An arginine on one strand of a bacterial type II toxin-antitoxin HicA family toxin lay where both chains of a designed antibody Fv met their target. From that design, a script tried replacements, each time on the best design so far. None of these binders was made or tested, so every structure and binding effect here is a prediction.

Target: MKLPRDLGGVELARLLCKHFGYRQVNQEGSHMILQTDAPRSHRLSVPAHPVLRPGTLNAILRAVADAKGIAKEDILRHL

Starting design: VH: QVQLVQSGSELKKPGASVKVSCKASEYSSTKLSINWVKQAPGQGFEWMGWINTITDDPTYAQGFTGRFVFSLDTSVSTAYLQISSLKAEDTATYYCANSKNFALAYWGQGTTVTVSS VL: DVVMTQTPPSLPVNPGEPASISCRSSQSLMDGNGNNYLHWYLQKPGQSPQLLIYKASNRASGVPDRFSGSGSGTDFTLKISWVEAEDVGVYFCSQSLQATRTFGGGTKLEIK

Co-folded model of the target and the binder:
Amino acid sequence: MKLPRDLGGVELARLLCKHFGYRQVNQEGSHMILQTDAPRSHRLSVPAHPVLRPGTLNAILRAVADAKGIAKEDILRHL
Amino acid sequence: QVQLVQSGSELKKPGASVKVSCKASEYSSTKLSINWVKQAPGQGFEWMGWINTITDDPTYAQGFTGRFVFSLDTSVSTAYLQISSLKAEDTATYYCANSKNFALAYWGQGTTVTVSS
Amino acid sequence: DVVMTQTPPSLPVNPGEPASISCRSSQSLMDGNGNNYLHWYLQKPGQSPQLLIYKASNRASGVPDRFSGSGSGTDFTLKISWVEAEDVGVYFCSQSLQATRTFGGGTKLEIK
């Protein structure tokens, strides 16, 4: 599946919170800090850029996929 | 590095409202998360919650979900804590603080709200 | 909520002597990467709190090296290798592993 080219950081953070068990626990500068406790505690930084660069988006999706034990494609279906 | 300047202390009657301001220095204003912390006289600290300055979304600790409202005015780089229907138990010093490295690294000087009949 | 228990509640110390303050949490403050989200603050008389130690063992900027933090999981210690008059105040631990931050009850350090 192709990465979206127009996805913003705030939109991605909301999707991760809504569908993947994350919640926003902190903010450091323009980065939103998300946390999940299942299957293990994992903290994730999402920059609040209006449009995420493909490399940044891909890194976040891989980090979520690894933390949740799922495929990147499972996340992309919600985009 | 980060400076947080709070409004002056207030004396209020029960049932009134108070609005405490927390102004970030102009240099750091728009990307600074703001936590609110209560310290009752002679007591320790209660974290009240925080406001996300990216999305303007407040988060309230349990126990602070009713009469307490966090807000922002980004045009003047200022966060606000409003407490309505003041009770004697609201007598406390209220601090704003910024999180860095997950600690509350920078604190305002505090605003003492005294509620007496 | 995570309960933070500090001991002792009061700590009288002669100048030049060491001091040690304990903080225990009701659940582990360590994440999956081994980071401990335990922080130490000092509130001097009439002042707002200042951060001393973050993430168990890291000194905040400008904090003298006579302050050190140690511990992991549920047991943490703040040490002052020699106490000076300017160290008087109330010391608090706090955790930020959970979304709701909580604080210890404080330790009042006094000069004898």

Numbering runs sequentially along each chain. Binder residues are marked HC (heavy chain) or LC (light chain), and unmarked residues belong to the target. At the start, that arginine, Arg43, rested against HC Phe102 and LC Tyr37, while the heavy chain loops covered Gln24 through Ser30.

Here's what HC N101L, HC F102R and LC Y37F did to this binder: they sharply lowered predicted affinity. HC Asn101 and HC Phe102, in CDR-H3, had both hydrogen bonded to Glu28 through their backbones. The variant could not be placed reliably on the target, so repulsion between the new arginine and Arg43 is only a guess.

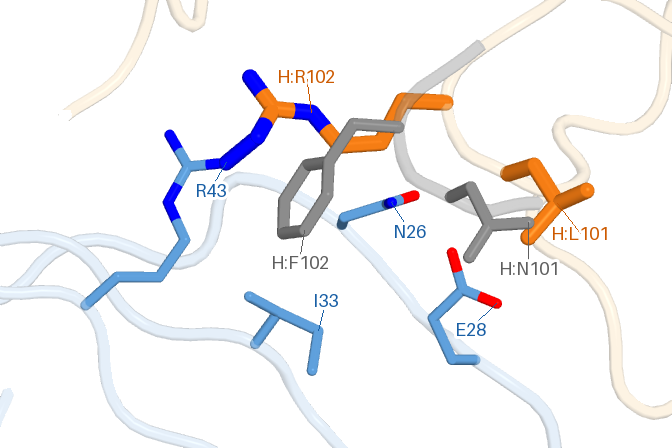
HC F102R and HC N101L near Glu28, Ile33 and Arg43, with old side chains gray, new ones orange and target residues blue. Only one of the repeated predictions is pictured each time, with dashes for its possible hydrogen bonds; a bond that most other predictions lack is treated as absent in the text.

With HC D57E, LC Y37E and LC A99H applied, predicted binding was enhanced, and all three were carried forward. HC Asp57 in CDR-H2 had lacked a steady partner, but the longer glutamate formed a salt bridge with Arg14. LC Glu37 still lay against Arg43 and added a second salt bridge. In CDR-L3, LC His99 packed and hydrogen bonded with Arg23, which alanine had only grazed. Each replacement engaged an arginine, though none can take the credit alone.

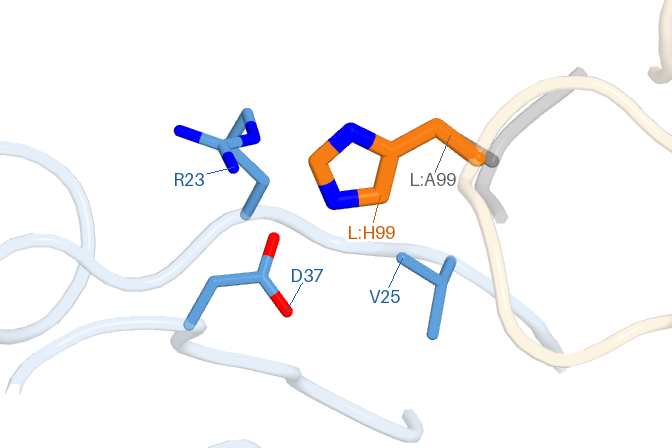
LC A99H with Arg23, Val25 and Asp37.

Carrying HC L32K, HC S99P and HC F102L, the binder was expected to attach far less firmly. No dependable complex emerged. HC Ser99 had hydrogen bonded to Asn26, and proline, which has no hydroxyl and constrains the backbone, may have disturbed CDR-H3.

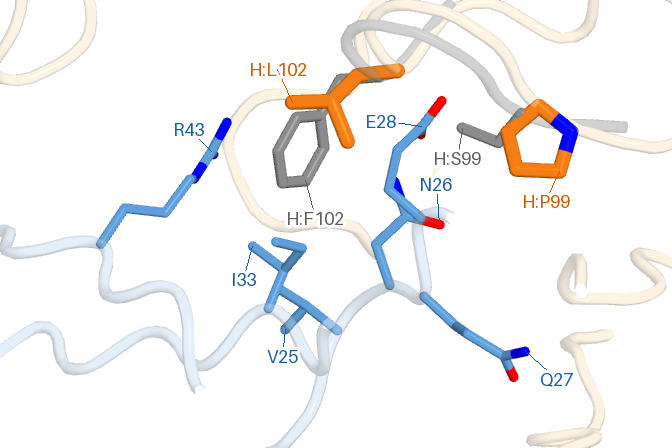
HC F102L and HC S99P with Asn26, Glu28, Ile33 and Arg43.

Here's what LC N33D did: it left predicted affinity about the same, and it was not kept. An acid near Arg43 sounds attractive, but this CDR-L1 asparagine had only brushed the arginine, and aspartate found no lasting contact.

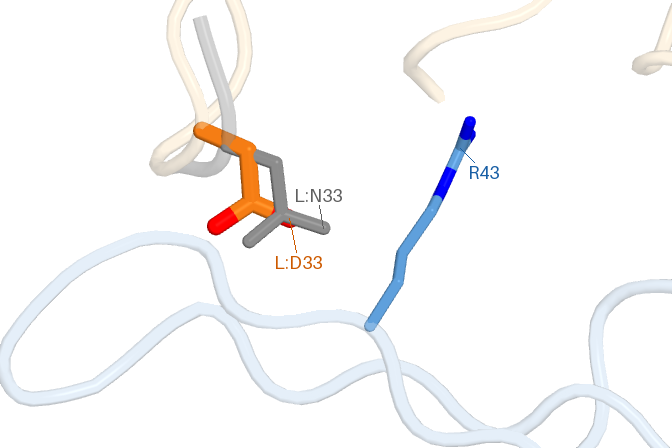
LC N33D with Arg43.

With HC K31R applied, binding was maintained in the model, and the lysine stayed. Both side chains merely skimmed Gln27 and Gly29 from CDR-H1. The backbone bond from HC Phe102 to Glu28 dropped out at no evident cost.

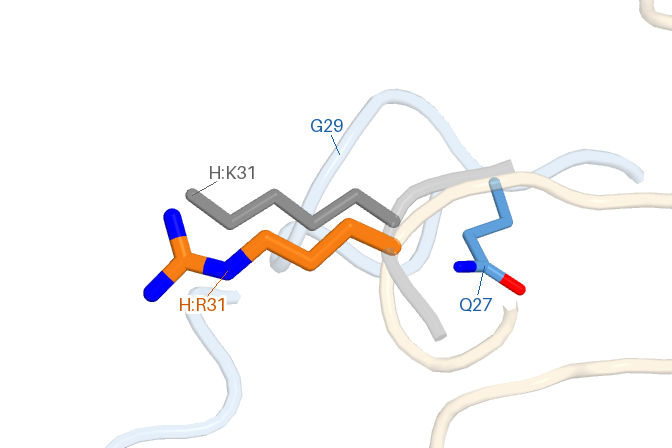
HC K31R with Gln27 and Gly29.

Carrying HC L32Q, the binder was predicted to attach about as firmly as before, so the leucine remained. Leucine had sat at the fringe of Gln27. Glutamine also came near Glu28 and Gly29, but its amide gained no steady hydrogen bond.

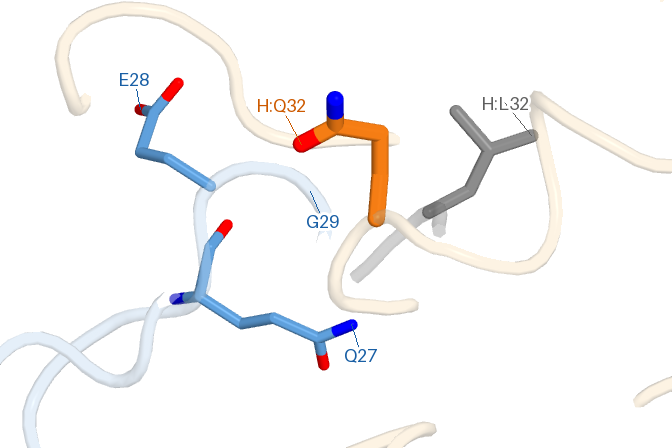
HC L32Q with Gln27, Glu28 and Gly29.

Here's what HC E57Q, HC F102L and LC G32L did together: they greatly lowered computed affinity. Glutamine removed the charge paired with Arg14, and one leucine displaced the ring lying against Val25, Asn26, Ile33 and Arg43. The other added bulk where LC Gly32 had bonded backbone to backbone with Ser41. Without a trustworthy bound structure, the blame could not be divided.

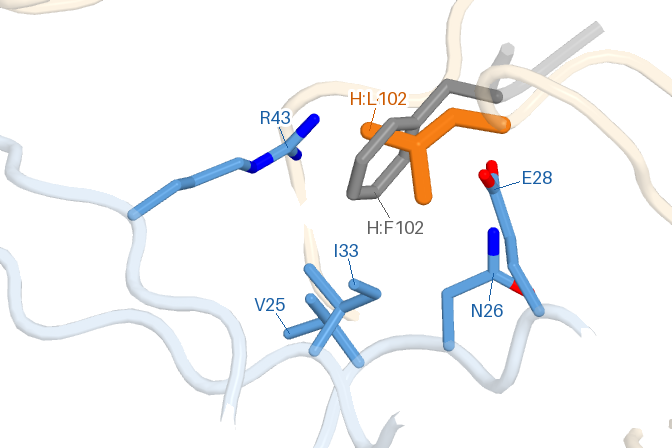
HC F102L with Val25, Asn26, Ile33 and Arg43.

With HC N52V, LC L97Q and LC R101N applied, modelled binding was reduced. HC Val52 touched Gln24 but lost the asparagine's hydrogen bond to it, and LC Asn101 gave up a faint contact with Asn26. LC Gln97 gained a bond to Ser41, and two backbone bonds to Gln27 appeared elsewhere, so the contacts do not readily explain the decline.

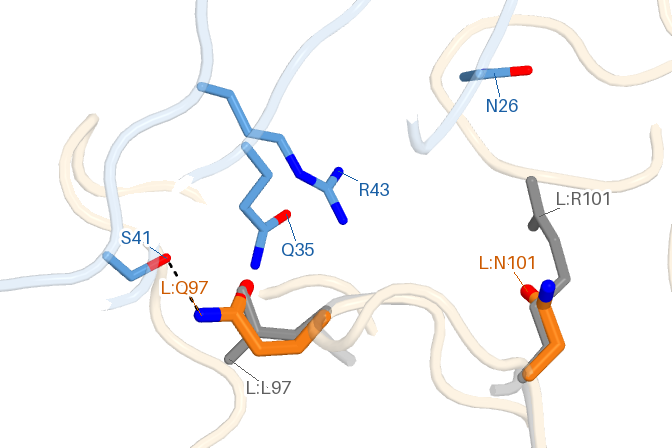
LC L97Q and LC R101N with Asn26, Gln35, Ser41 and Arg43.

Carrying HC K31L, HC N101R and HC F102W, the binder was expected to hold on much less firmly. Its position on the target became uncertain. Both CDR-H3 residues whose backbones had held Glu28 grew larger, which may have crowded the loop out of place.

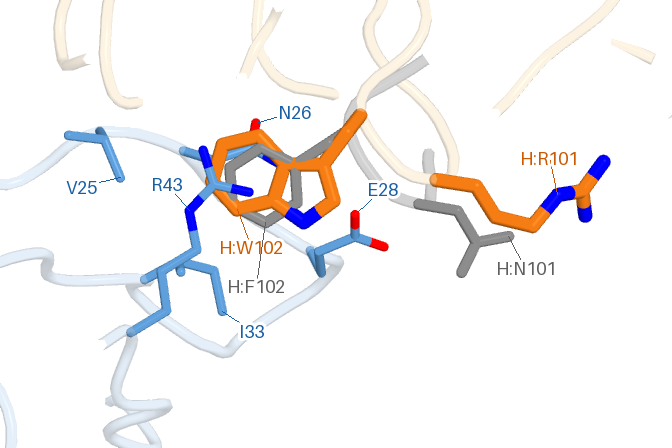
HC F102W and HC N101R with Glu28, Ile33 and Arg43.

Here's what HC F102G and the reversions LC E37Y and LC H99A did: they kept predicted affinity roughly unchanged, and none was adopted. Glycine lost all of the ring's packing but preserved the backbone bond to Glu28. The Arg43 salt bridge and the histidine's hold on Arg23 went too, although LC Gln98 picked up a bond to Arg23. The contacts do not explain such a small cost, but the ring appeared dispensable in this combination.

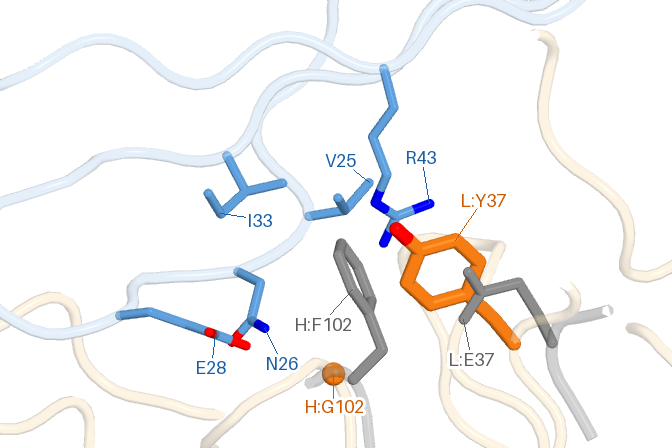
HC F102G and LC E37Y with Glu28, Ile33 and Arg43.

With HC S33A, HC F102L and LC E37Y applied, predicted binding was reduced. HC Ala33 bonded to Gln27 through its backbone in place of the serine hydroxyl, and HC Leu102 no longer reached Val25 or Ile33. The Arg43 salt bridge vanished, and HC Thr55 left Val10. The previous variant had tolerated losing both ring and bridge, so leucine's branched shape or the alanine may have mattered more.

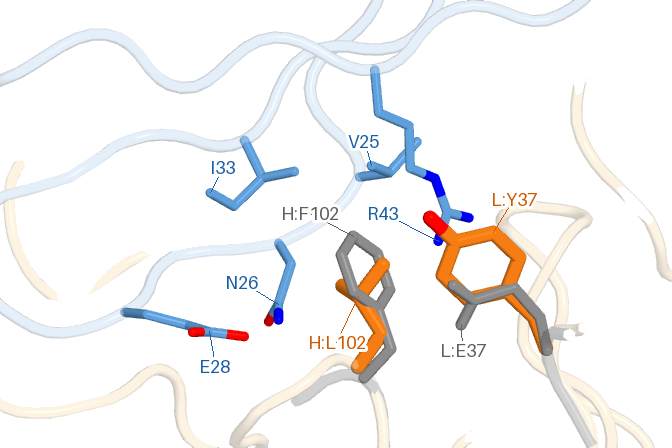
HC F102L and LC E37Y with Val25, Asn26, Ile33 and Arg43.

Carrying HC S33A, HC E57P and LC D31A, the binder was computed to attach far more weakly. No convincing bound arrangement was found. The replacements removed a hydroxyl that bonded to Gln27, the acid paired with Arg14 and another acid on the outskirts of Arg43. Losing two negative charges beside this arginine-rich surface plausibly hurt, and proline may also have strained CDR-H2.

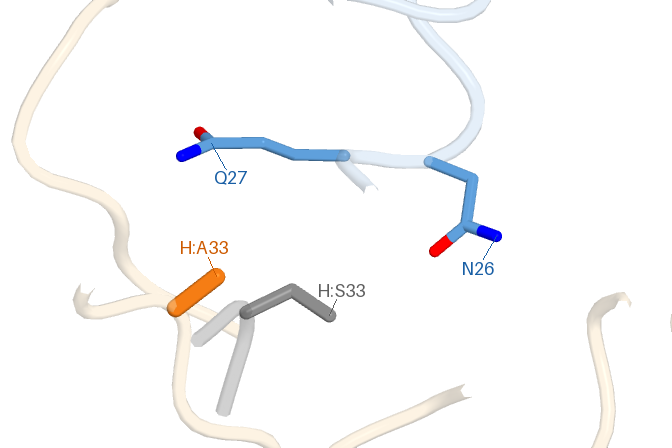
HC S33A with Asn26 and Gln27.

Here's what HC K31F, HC S33T and HC T55L did: they cut predicted affinity steeply. HC Phe31 settled against Gly29, Ser30 and Ala48, and HC Leu55 traded Val10 for Arg14, Gln24 and Met32. However, HC Thr33 lost the serine's bond to Gln27, and HC Thr53 lost its own bonds to that residue. The added hydrophobic contact apparently could not make up for a loosened grip on Gln27.

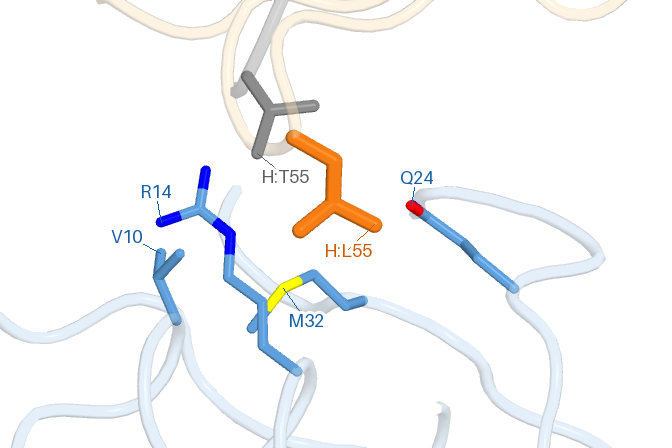
HC T55L with Val10, Arg14, Gln24 and Met32.

With HC N52M applied, modelled binding was enhanced, making this the best design so far. Asparagine had offered Gln24 a hydrogen bond, whereas methionine lay across Gln24, Gln27 and Met32. Nearby, HC Ile54 gained contact with Met32 and a backbone bond to Gln27. This lone replacement suggests that a long, flexible, nonpolar side chain suited the spot. The shorter valine tried earlier had reached only Gln24.

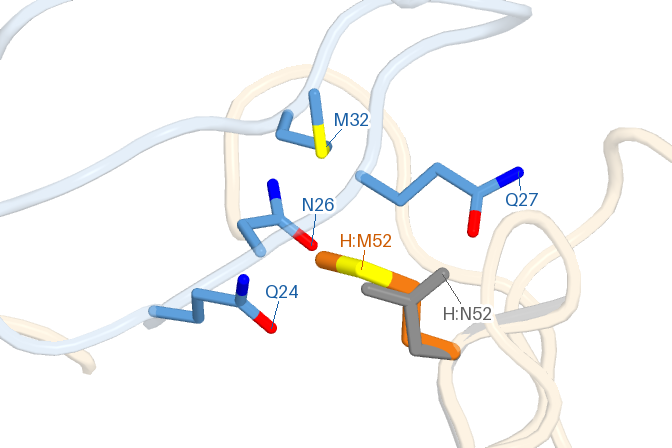
HC N52M with Gln24, Gln27 and Met32.

Carrying LC D31N, LC L97F and LC Q98P, the binder was predicted to attach more firmly, and all three were kept. In CDR-L3, LC Phe97 gave up a backbone bond to Gln35 and leaned on Arg43, where an aromatic ring could favorably meet the positive charge. LC Pro98, replacing a glutamine that had hardly reached Arg23, nestled against Gln35 and bonded to Arg43 through its backbone. LC His99 gained a bond to Asp37, while LC Asn31 stayed peripheral and HC Phe102 left Val25. A better-seated CDR-L3 is a likely explanation.

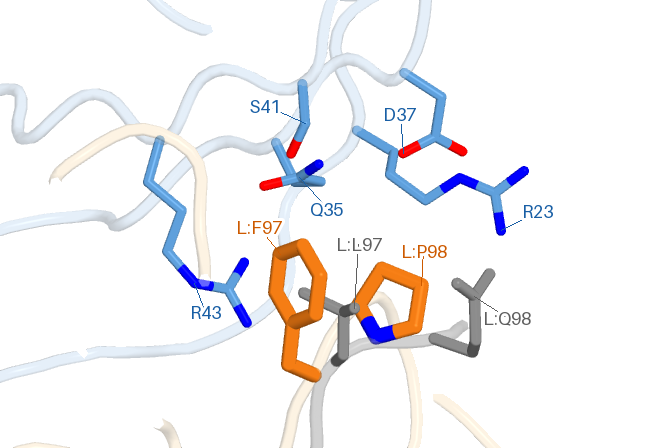
LC L97F and LC Q98P with Arg23, Gln35, Asp37 and Arg43.

Here's what HC S33G did: it left computed affinity essentially level, and serine was retained. Glycine lost the hydrogen bond and most of the contact with Gln27, which implies that the hydroxyl contributed little in this design.

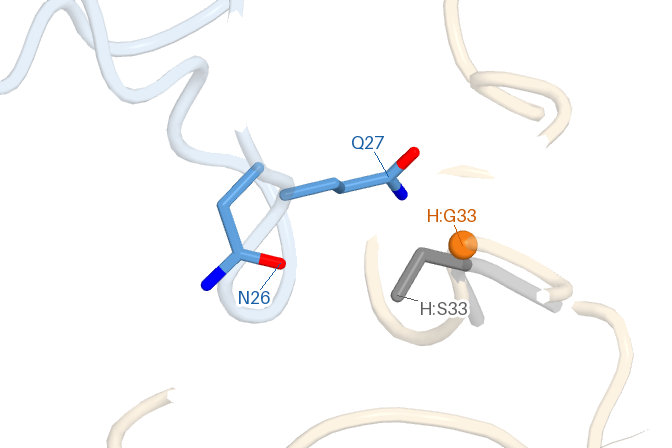
HC S33G with Asn26 and Gln27.

With HC L32T, HC S99N and LC G32S applied, predicted binding was enhanced, and the variant became the best design so far. HC Ser99 had bonded only to Asn26, but asparagine, whose amide both donates and accepts hydrogen bonds, also reached Glu28 and the backbone of Gln27. LC Ser32 touched His42 and bonded to the backbone of Arg43, where glycine had by then only skirted Ser41. HC Thr32 remained marginal and HC Phe102 slipped off Arg43, so the new polar contacts probably drove the gain.

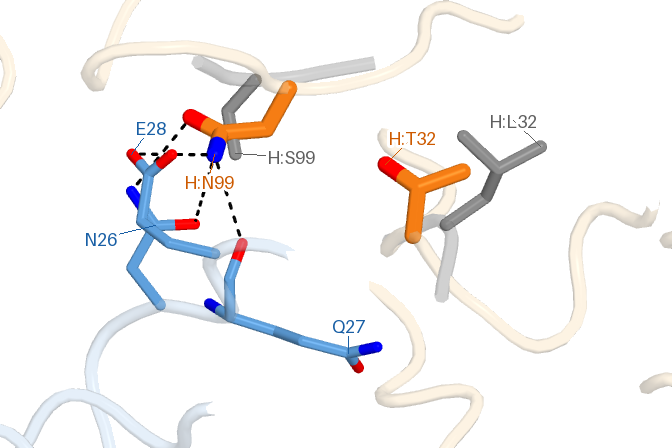
HC S99N and HC L32T with Asn26, Gln27 and Glu28.

Carrying HC S33Y, the binder was expected to attach far less firmly. Serine by now made only glancing contact with Asn26 and Gln27, while tyrosine pressed against both and hydrogen bonded to Asn26. But HC Thr53 lost its bonds to Gln27, as it had in the variant with HC Thr33, and HC Thr55 lost Val10. The bulky ring seems to have pried CDR-H2 away from its partners.

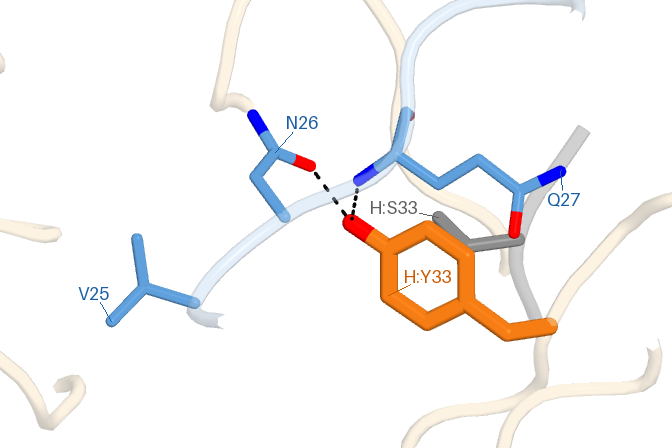
HC S33Y with Val25, Asn26 and Gln27.

The best design overall combined HC L32T, N52M, D57E and S99N with LC D31N, G32S, Y37E, L97F, Q98P and A99H. It was predicted to bind far better than the starting design, with a confidently modelled interface.

Final design: VH: QVQLVQSGSELKKPGASVKVSCKASEYSSTKTSINWVKQAPGQGFEWMGWIMTITDEPTYAQGFTGRFVFSLDTSVSTAYLQISSLKAEDTATYYCANNKNFALAYWGQGTTVTVSS VL: DVVMTQTPPSLPVNPGEPASISCRSSQSLMNSNGNNELHWYLQKPGQSPQLLIYKASNRASGVPDRFSGSGSGTDFTLKISWVEAEDVGVYFCSQSFPHTRTFGGGTKLEIK

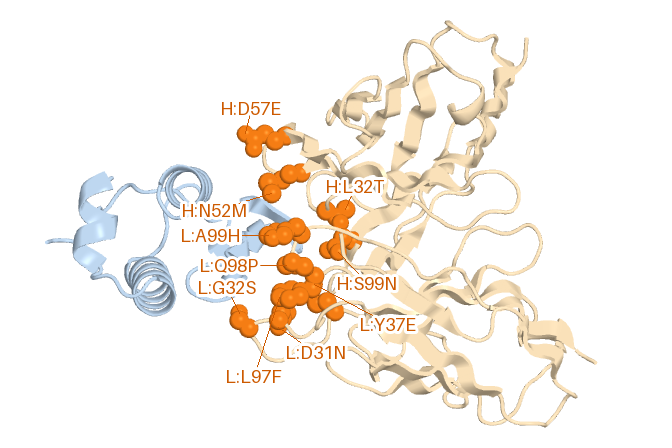
The whole final complex, with the target pale blue, the binder pale orange and side chains that differ from the start as orange spheres.

For this target, the predictions favored a polar grip on Asn26, Gln27 and Glu28, supplied by HC Thr53, an amide at HC 99 and the backbone of HC 101 and HC 102. Beside it they favored nonpolar packing from HC Trp50, HC Ile54 and a long side chain at HC 52 reaching Met32, the only gain traced to a single replacement. The target's arginines were best served by glutamate at HC 57 for Arg14, histidine at LC 99 for Arg23, and LC Ser32, LC Glu37, LC Phe97 and LC Pro98 around Arg43. Those arrived in groups, and one variant did about as well without LC Glu37 and LC His99.

The predictions argued against bulk at HC 33, where serine or glycine sufficed, and against new packing that cost HC Thr53 its hold on Gln27. Variants with proline at HC 57 or HC 99, or with leucine, arginine or tryptophan at HC 102, also fared poorly, though always alongside other replacements. At HC 102, the safer predicted choices were phenylalanine or possibly glycine, with the backbone bond to Glu28 in place.